# Nanobody variants against a bacterial DUF5615 domain-containing protein

Target, a DUF5615 domain-containing protein: MKLLFDQNLSFKLVQRLTVSFPGSKHIRDFALVREMDESIWVFAAKNGFTIVSKDSDFVHLSMVQGHPPKVVHVRFGNCSTNTILDRMIAHEHAIKEFISDSDESFLVLE

Starting nanobody, numbered sequentially along the chain: QVQLVESGGGLVQAGGSLRLSCAASGRTFSILATGWFRQAQGKEREFVATIFPLYRFIYYTNSVKGRFTISRDDATNTVYLQMNSLKPEDTAIYYCAANSSKIFGRADSLGSYDYWGQGTQVTVSS

Predicted complex (target, then binder):
């Protein structure tokens, strides 16, 4: 269950989530930081990533197109990278269950 | 638990208008998305429109674009479907549906909605 973090989430999240979500990457790892959301969408689907984003644009794509890829929309508000990390870890089971056991297309974390 | 009650159906001549209402009660704070589906006699239930206010998302099936408008009144927990330029092929039972889960699928999929109203009949005469 590998995650792809978008530009609005710190690259440092990937390093600190390696145990929980092995194989996770940031879009900067693939030179995708300046790419359009549709390009990131296609890349994530092709490569078996779940998109993690603070931005609602991937949710719009998810509602029209379904999965793959699956989307996790992070709505924790304006908070530190450490707070995001702690909440991602607290939701680890829910995220993994959503990715592996569900036919649904996106998950909202708040 | 959420209850949905549709109203505003009836008989109307082709070219006319109707406004459907979907009133929600119960744990209405948990509703994330509301949609309209319809079922004509002898056919499968089909998607009409959905509104997901959190994401400023509004989506219509192609056959109703430009004629139907979905909207929501936050104060009353009511979703409306304004239907203009009605055609005989719009004749159906119209169902309101809601999603109250943090997990959601395609907007046009029946499985994306976990609460349903009992329906209101719309009949468009030629």
């Amino acid at each position: 269950m590998k995650l792809l973090f978008d530009q609005n989430l710190s690259f440092k999240l990937v390093q600190r989530l390696t145990v929980s979500f092995p194989g996770s990457k940031h879009i900067r790892d693939f030179a995708l930081v300046r790419e359009m959301d549709e390009s990131i969408w296609v890349f994530a689907a092709k490569n078996g990533f779940t998109i993690v984003s603070k931005d609602s644009d991937f949710v719009h794509l998810s509602m029209v197109q379904g999965h793959p890829p699956k989307v996790v929309h992070v709505r924790f508000g304006n908070c530190s990278t450490n707070t995001i990390l702690d909440r991602m870890i607290a939701h680890e089971h829910a995220i993994k269950e959503f990715i592996s056991d569900s036919d649904e297309s996106f998950l909202v974390l708040e | 638990q959420v209850q949905l009650v549709e109203s505003g159906g009836g008989l109307v001549q082709a070219g006319g208008s109707l406004r459907l209402s979907c009133a929600a009660s119960g744990r209405t704070f948990s509703i994330l998305a509301t949609g309209w589906f319809r079922q004509a006699q002898g056919k499968e239930r089909e998607f009409v429109a959905t509104i997901f206010p959190l994401y400023r998302f509004i989506y219509y099936t192609n056959s109703v674009k430009g004629r139907f408008t979905i909207s929501r009144d936050d104060a009353t927990n009511t979703v409306y479907l304004q239907m203009n330029s009605l055609k005989p092929e719009d004749t159906a039972i119209y169902y309101c549906a809601a999603n109250s889960s943090k997990i959601f699928g395609r907007a046009d999929s029946l499985g994306s909605y976990d609460y349903w109203g009992q329906g209101t009949q719309v009949t468009v005469s030629s």

All structures and outcomes here are computed predictions, and nothing was measured in a lab.

## 1. Binder positions 57 and 106

Phe57 to Met in CDR2, together with Arg106 to Lys in CDR3, gave a predicted loss. Phe57 had rested on the target's Met63 and Val64, whereas Met57 lay against Ser56 and His60 on the same helix. Lys106 stayed beside the target's Gln65 and Gly66 but lacked the arginine's hydrogen bond to the Val64 backbone. The binder's Tyr59 gained contacts while its Phe52, Tyr55 and Lys102 lost some, so no single change explained the result.

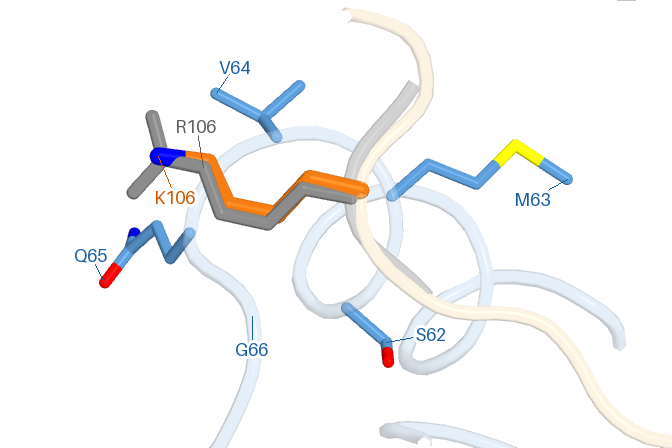
Arg106 to Lys near the target's Val64, Gln65 and Gly66, with the old side chain gray, the new one orange and target residues blue. Each close-up shows one of several predicted models, with close polar atoms joined by dashes; the text counts only contacts that most of the models share.

## 2. Binder positions 57 and 106

With Phe57 to Pro and Arg106 to Gln, computed binding went down sharply. The variant could not be placed reliably on the target, leaving no contacts to compare. Proline restricts the backbone and glutamine removes a positive charge, and either could have mattered.

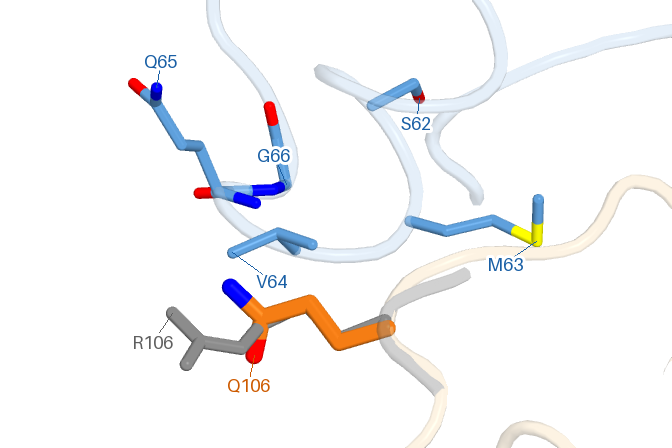
Arg106 to Gln, overlaid on the earlier design's pose near the target's Val64, Gln65 and Gly66.

## 3. Binder positions 52 and 57

The CDR2 pair Phe52 to Ile and Phe57 to Met produced a predicted gain and became the best design so far. Phe52 had touched the target's Met63 and Phe106, and the smaller Ile52 touched only Met63. Met57 settled against the target's His60 and Met63. The binder's Leu32 now reached target Phe106 and its Tyr59 reached Met63, although its Tyr55 lost a backbone hydrogen bond to His60.

Replacing two rigid rings may have let this hydrophobic patch fit together more comfortably. Met57 had also appeared in the unsuccessful first variant, so its value may depend on its partners.

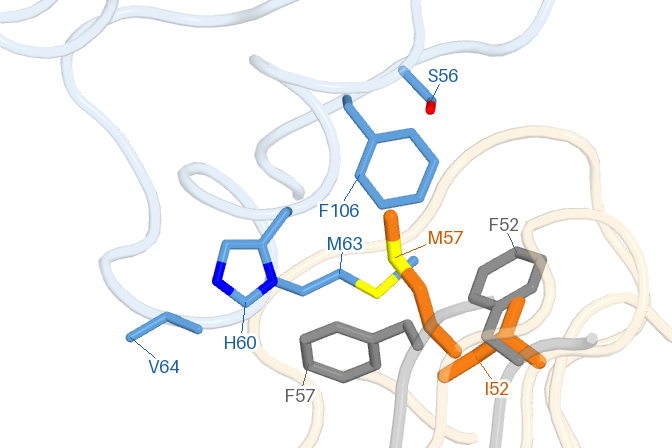
Phe52 to Ile and Phe57 to Met beside the target's His60, Met63, Val64 and Phe106.

## 4. Binder positions 107 and 112

Ala107 to Tyr and Ser112 to Arg, both in CDR3, left computed binding about level and were not kept. Tyr107 retained the backbone hydrogen bond and packing with the target's Met63 and added contact with Val64. Ser112 had only grazed the target's Glu104, while Arg112 formed salt bridges with both Asp103 and Glu104. However, hydrogen bonds from the binder's Gly105 to target Glu104 and from its Arg106 to target Val64 disappeared, perhaps cancelling the additions.

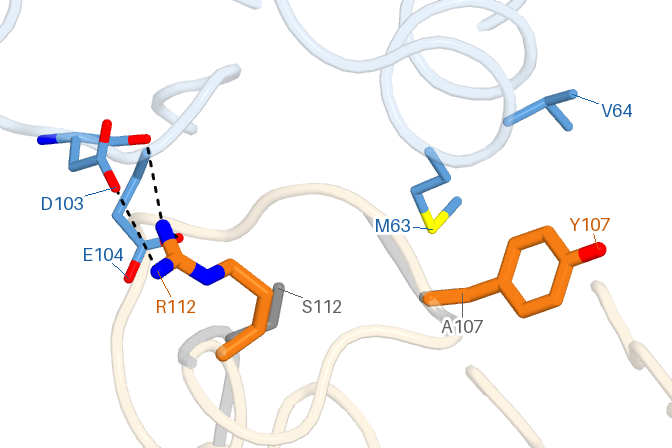
Ala107 to Tyr and Ser112 to Arg with the target's Met63, Val64, Asp103 and Glu104.

## 5. Binder position 107

Ala107 to Pro alone raised computed binding and was carried forward. Proline, which has no backbone NH, gave up alanine's hydrogen bond with the target's Met63 but still lay against that residue. The binder's Leu32 gained contact with target Val108, and its Ser112 formed a hydrogen bond to Glu104. Its Tyr59 drew away from target Val64, and its Arg106 from Gln65 and Gly66. The ring may have held CDR3 in a shape worth more than the lost bond.

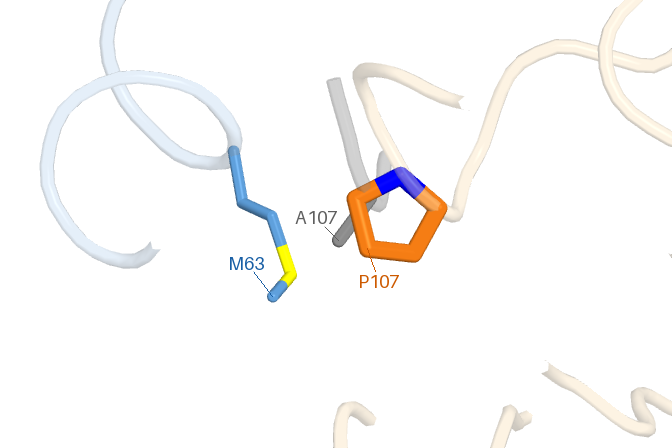
Ala107 to Pro against the target's Met63.

## 6. Binder position 52

Ile52 to Met in CDR2 was expected to hurt binding badly. Met52 kept contact with the target's Met63 and also reached Phe106, as the original phenylalanine had. Meanwhile the binder's Tyr55 lost its own contact with Phe106, and its Ser112 lost the hydrogen bond to target Glu104. A longer side chain here probably crowds its neighbors, which would favor compact isoleucine.

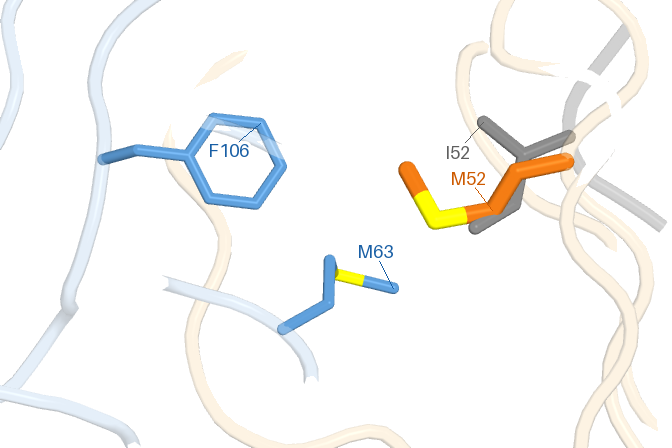
Ile52 to Met near the target's Met63 and Phe106.

## 7. Binder positions 32 and 112

A large predicted loss followed Leu32 to Asn in CDR1 and Ser112 to Met in CDR3. Leu32 had covered the target's Phe106 and Val108, but polar Asn32 made no lasting contact. Met112 could not reproduce serine's hydrogen bond to the target's Glu104. Each substitution plausibly put the wrong chemistry in place, one polar at a greasy surface and the other greasy beside an acid.

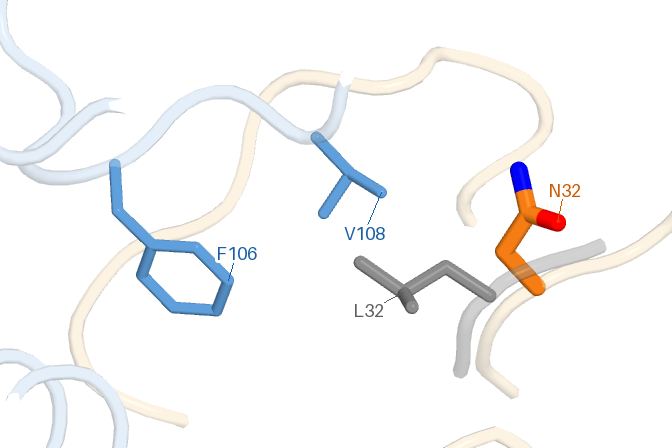
Leu32 to Asn by the target's Phe106 and Val108.

## 8. Binder positions 103 and 112

Combining Ile103 to Phe with Ser112 to Asp in CDR3 sent computed binding far down. No dependable bound structure emerged. Ile103 had nestled among the target's Phe98, Glu104 and Leu107, where a ring may be too bulky. Asp112 would also bring a negative charge near the target's Glu104, so either substitution could have been responsible.

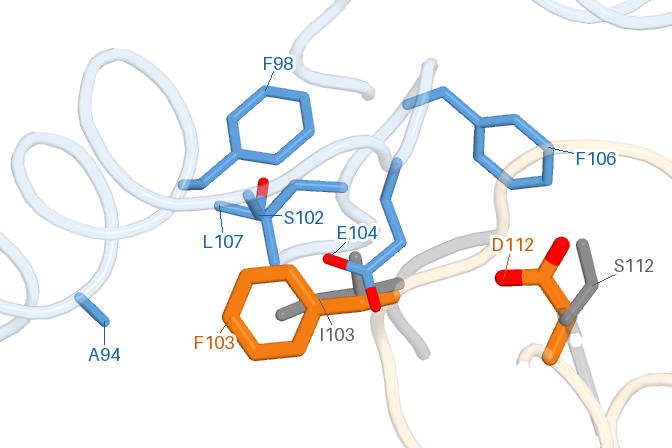
Ile103 to Phe and Ser112 to Asp with the target's Phe98, Glu104 and Leu107.

## 9. Binder positions 59 and 106

Tyr59 to Arg in CDR2 with Arg106 to Lys in CDR3 was expected to help, and this variant became the best design so far. Arg59 only brushed the target's Met63, on which the tyrosine had rested. Arg106 had by now been making little contact, whereas Lys106 formed a salt bridge with the target's Asp103 and a backbone hydrogen bond to Glu104.

Engaging this acidic loop is a plausible explanation, though the substitutions were not separated. In the first variant, Lys106 had lain by the target's Gln65 and Gly66 instead, so the intervening changes may have enabled its new role.

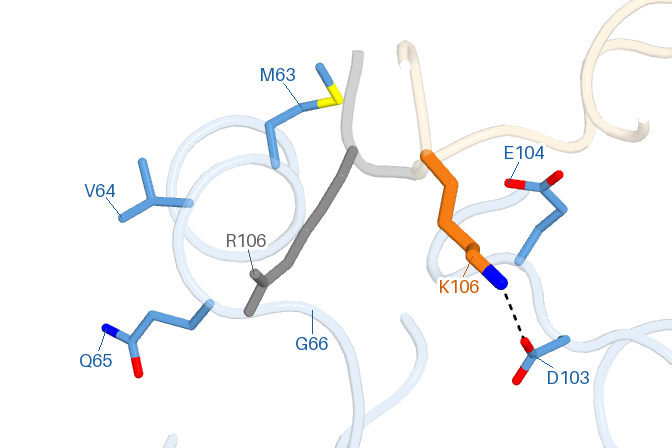
Arg106 to Lys with the target's Met63, Val64, Asp103 and Glu104.

## 10. Binder positions 105 and 111

Gly105 to Arg and Gly111 to His, both in CDR3, brought a steep predicted loss. Arg105 lay against the target's Asp103 and Glu104, but its backbone hydrogen bond went to Ser105, where glycine's had gone to Glu104. His111 lost even the faint contact glycine had made with target Glu104. The binder's Leu32 and Tyr55 both left target Val108, and its Phe104 left Met63. The loop may need glycine's small size or backbone freedom at one or both positions.

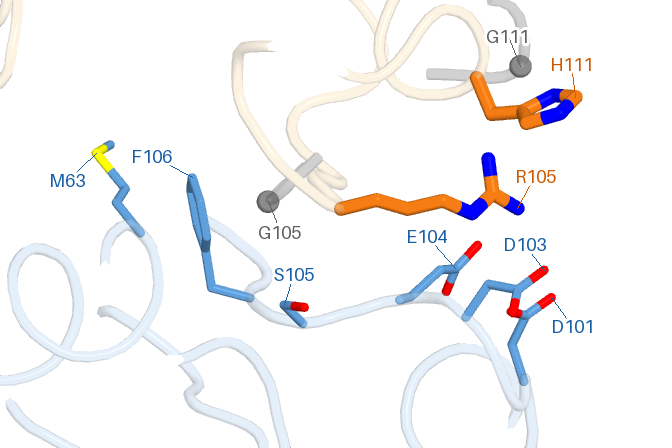
Gly105 to Arg and Gly111 to His around the target's Asp103, Glu104 and Ser105.

## 11. Binder positions 32 and 103

Computed binding fell a long way with Leu32 to Ile in CDR1 and Ile103 to Val in CDR3. Ile32 lost the target's Phe106 and scarcely reached Val108. Val103 kept the same target neighbors, Phe98, Glu104 and Leu107, though with one carbon fewer to fill the space. The binder's Tyr55 and Lys102 also lost packing on target Val108, and the salt bridge from its Lys106 broke. Shape, as well as hydrophobicity, seemed to matter.

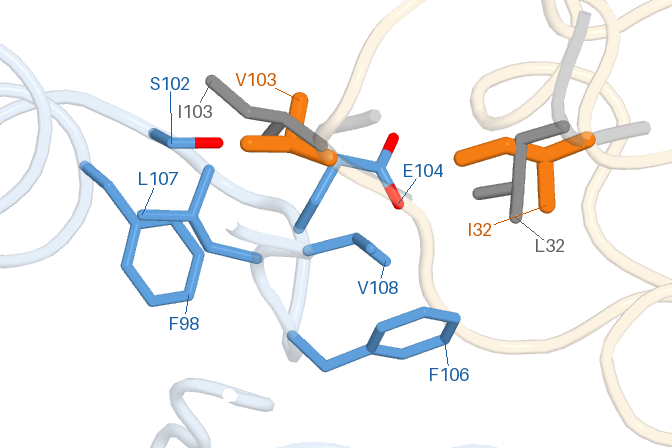
Leu32 to Ile and Ile103 to Val with the target's Phe98, Leu107, Phe106 and Val108.

## 12. Binder positions 56 and 104

Arg56 to Gly in CDR2 and Phe104 to Met in CDR3 lowered computed binding. Neither residue at position 56 made lasting contact with the target. Met104 preserved the backbone hydrogen bonds to the target's Ser105 and Phe106 and the packing on Phe106, but no longer touched Met63. Phenylalanine may bridge the target's helix and strand better, although glycine could also have loosened CDR2.

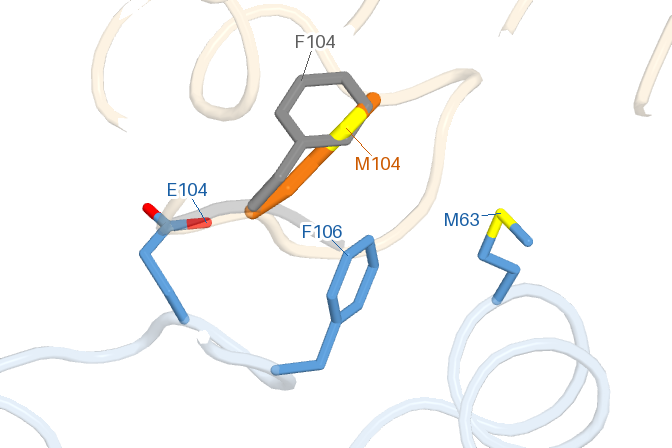
Phe104 to Met near the target's Met63 and Phe106.

## 13. Binder position 102

On its own, Lys102 to Phe in CDR3 caused a large predicted loss. Phe102 kept both the backbone hydrogen bond and the packing with the target's Val108, but could not form lysine's salt bridge to Glu110. The binder's Lys106 also lost its bonds to target Asp103 and Glu104. The result suggested that positive charge at position 102 helps anchor the loop.

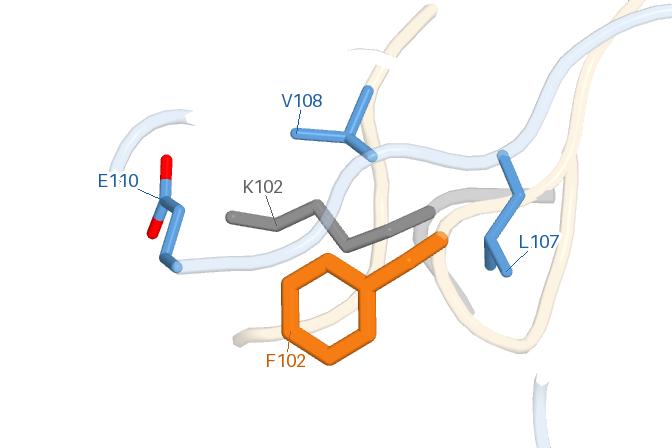
Lys102 to Phe beside the target's Val108 and Glu110.

## 14. Binder positions 57 and 104

Met57 to Pro in CDR2 and Phe104 to Pro in CDR3 were expected to hurt severely. The variant had no trustworthy binding position. The backbone of Phe104 had paired with the target's Ser105 and Phe106, an arrangement proline would probably disrupt. Pro57, which replaced a side chain resting on target His60 and Met63, had also been in the second variant, so it remained a suspect too.

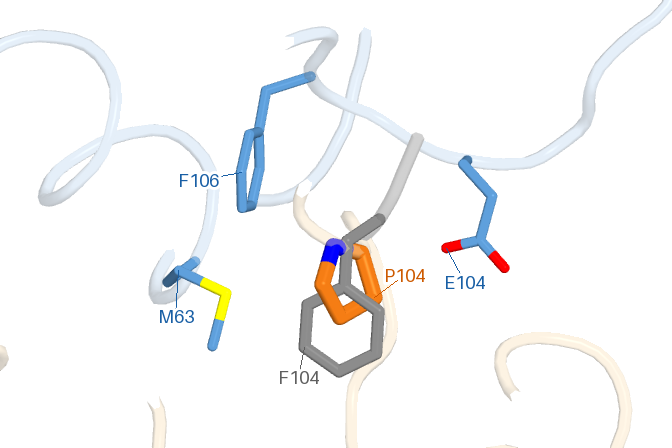
Phe104 to Pro, overlaid on the earlier design's pose near the target's Met63 and Phe106.

## 15. Binder position 104

Phe104 to Trp in CDR3 drove computed binding down heavily. With no reliable complex to inspect, the cause could only be inferred. The larger indole may not fit where phenylalanine sat against the target's Met63 and Phe106.

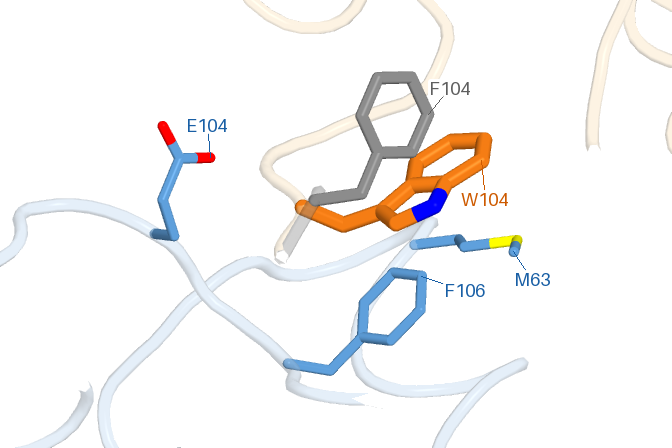
Phe104 to Trp by the target's Met63 and Phe106.

## 16. Binder positions 54 and 112

For Leu54 to Ala in CDR2 with Ser112 to Leu in CDR3, the predicted loss was large. Ala54 hardly reached the target's Arg75, against which leucine had lain. Leu112 touched the target's Glu104 without serine's hydrogen bond, and the binder's Gly105 and Lys106 lost their bonds to the same acidic loop. Both reduced packing and a weakened polar network probably could have contributed.

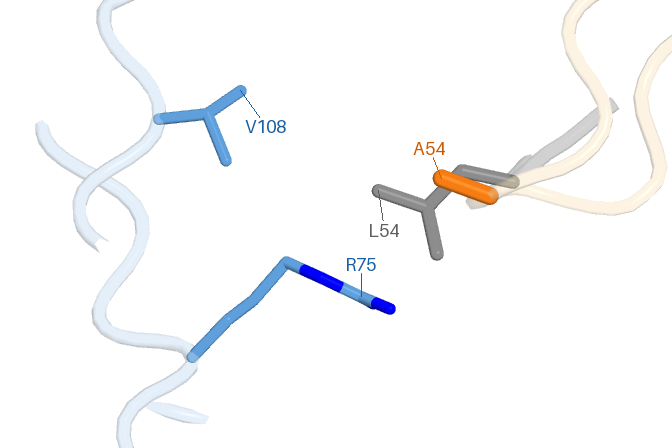
Leu54 to Ala near the target's Arg75 and Val108.

## The best design

The ninth variant was the best overall, with a large predicted gain over the start and a confidently modelled interface. It carried Phe52 to Ile, Phe57 to Met, Tyr59 to Arg, Arg106 to Lys and Ala107 to Pro.

Final sequence: QVQLVESGGGLVQAGGSLRLSCAASGRTFSILATGWFRQAQGKEREFVATIIPLYRMIRYTNSVKGRFTISRDDATNTVYLQMNSLKPEDTAIYYCAANSSKIFGKPDSLGSYDYWGQGTQVTVSS

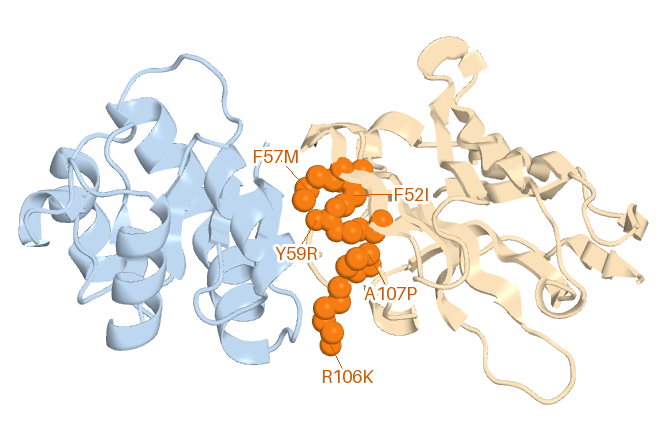
The whole final complex, with the target pale blue, the binder pale orange and side chains that differ from the start as orange spheres.

## What this target wants from a binder

The predictions favor closely fitted hydrophobic side chains over the target's Met63, Phe106 and Val108. Leu32, compact Ile52, Met57, Phe104 and Pro107 supplied them in the binder. Its Ile103 sat against target Phe98 and Leu107, and its Leu54 against Arg75. The binder's Tyr55, never varied, spanned helix and strands and hydrogen-bonded to target His73.

They also favor a CDR3 backbone that pairs with the target's strand through binder positions 102 and 104, with polar partners for the nearby acids. The binder's Lys102 met target Glu110, its Lys106 met Asp103, and its Gly105 and Ser112 bonded to Glu104.

The clearest things to avoid, each tested alone, were methionine at binder position 52, phenylalanine in place of the charge at 102, and tryptophan at 104. Paired substitutions argued less firmly against replacing Leu32, Leu54, Ile103 or the glycines at 105 and 111, against proline at 57 or 104, and against hydrophobic or acidic side chains at 112. Added contacts did not by themselves bring a predicted gain when existing ones were lost.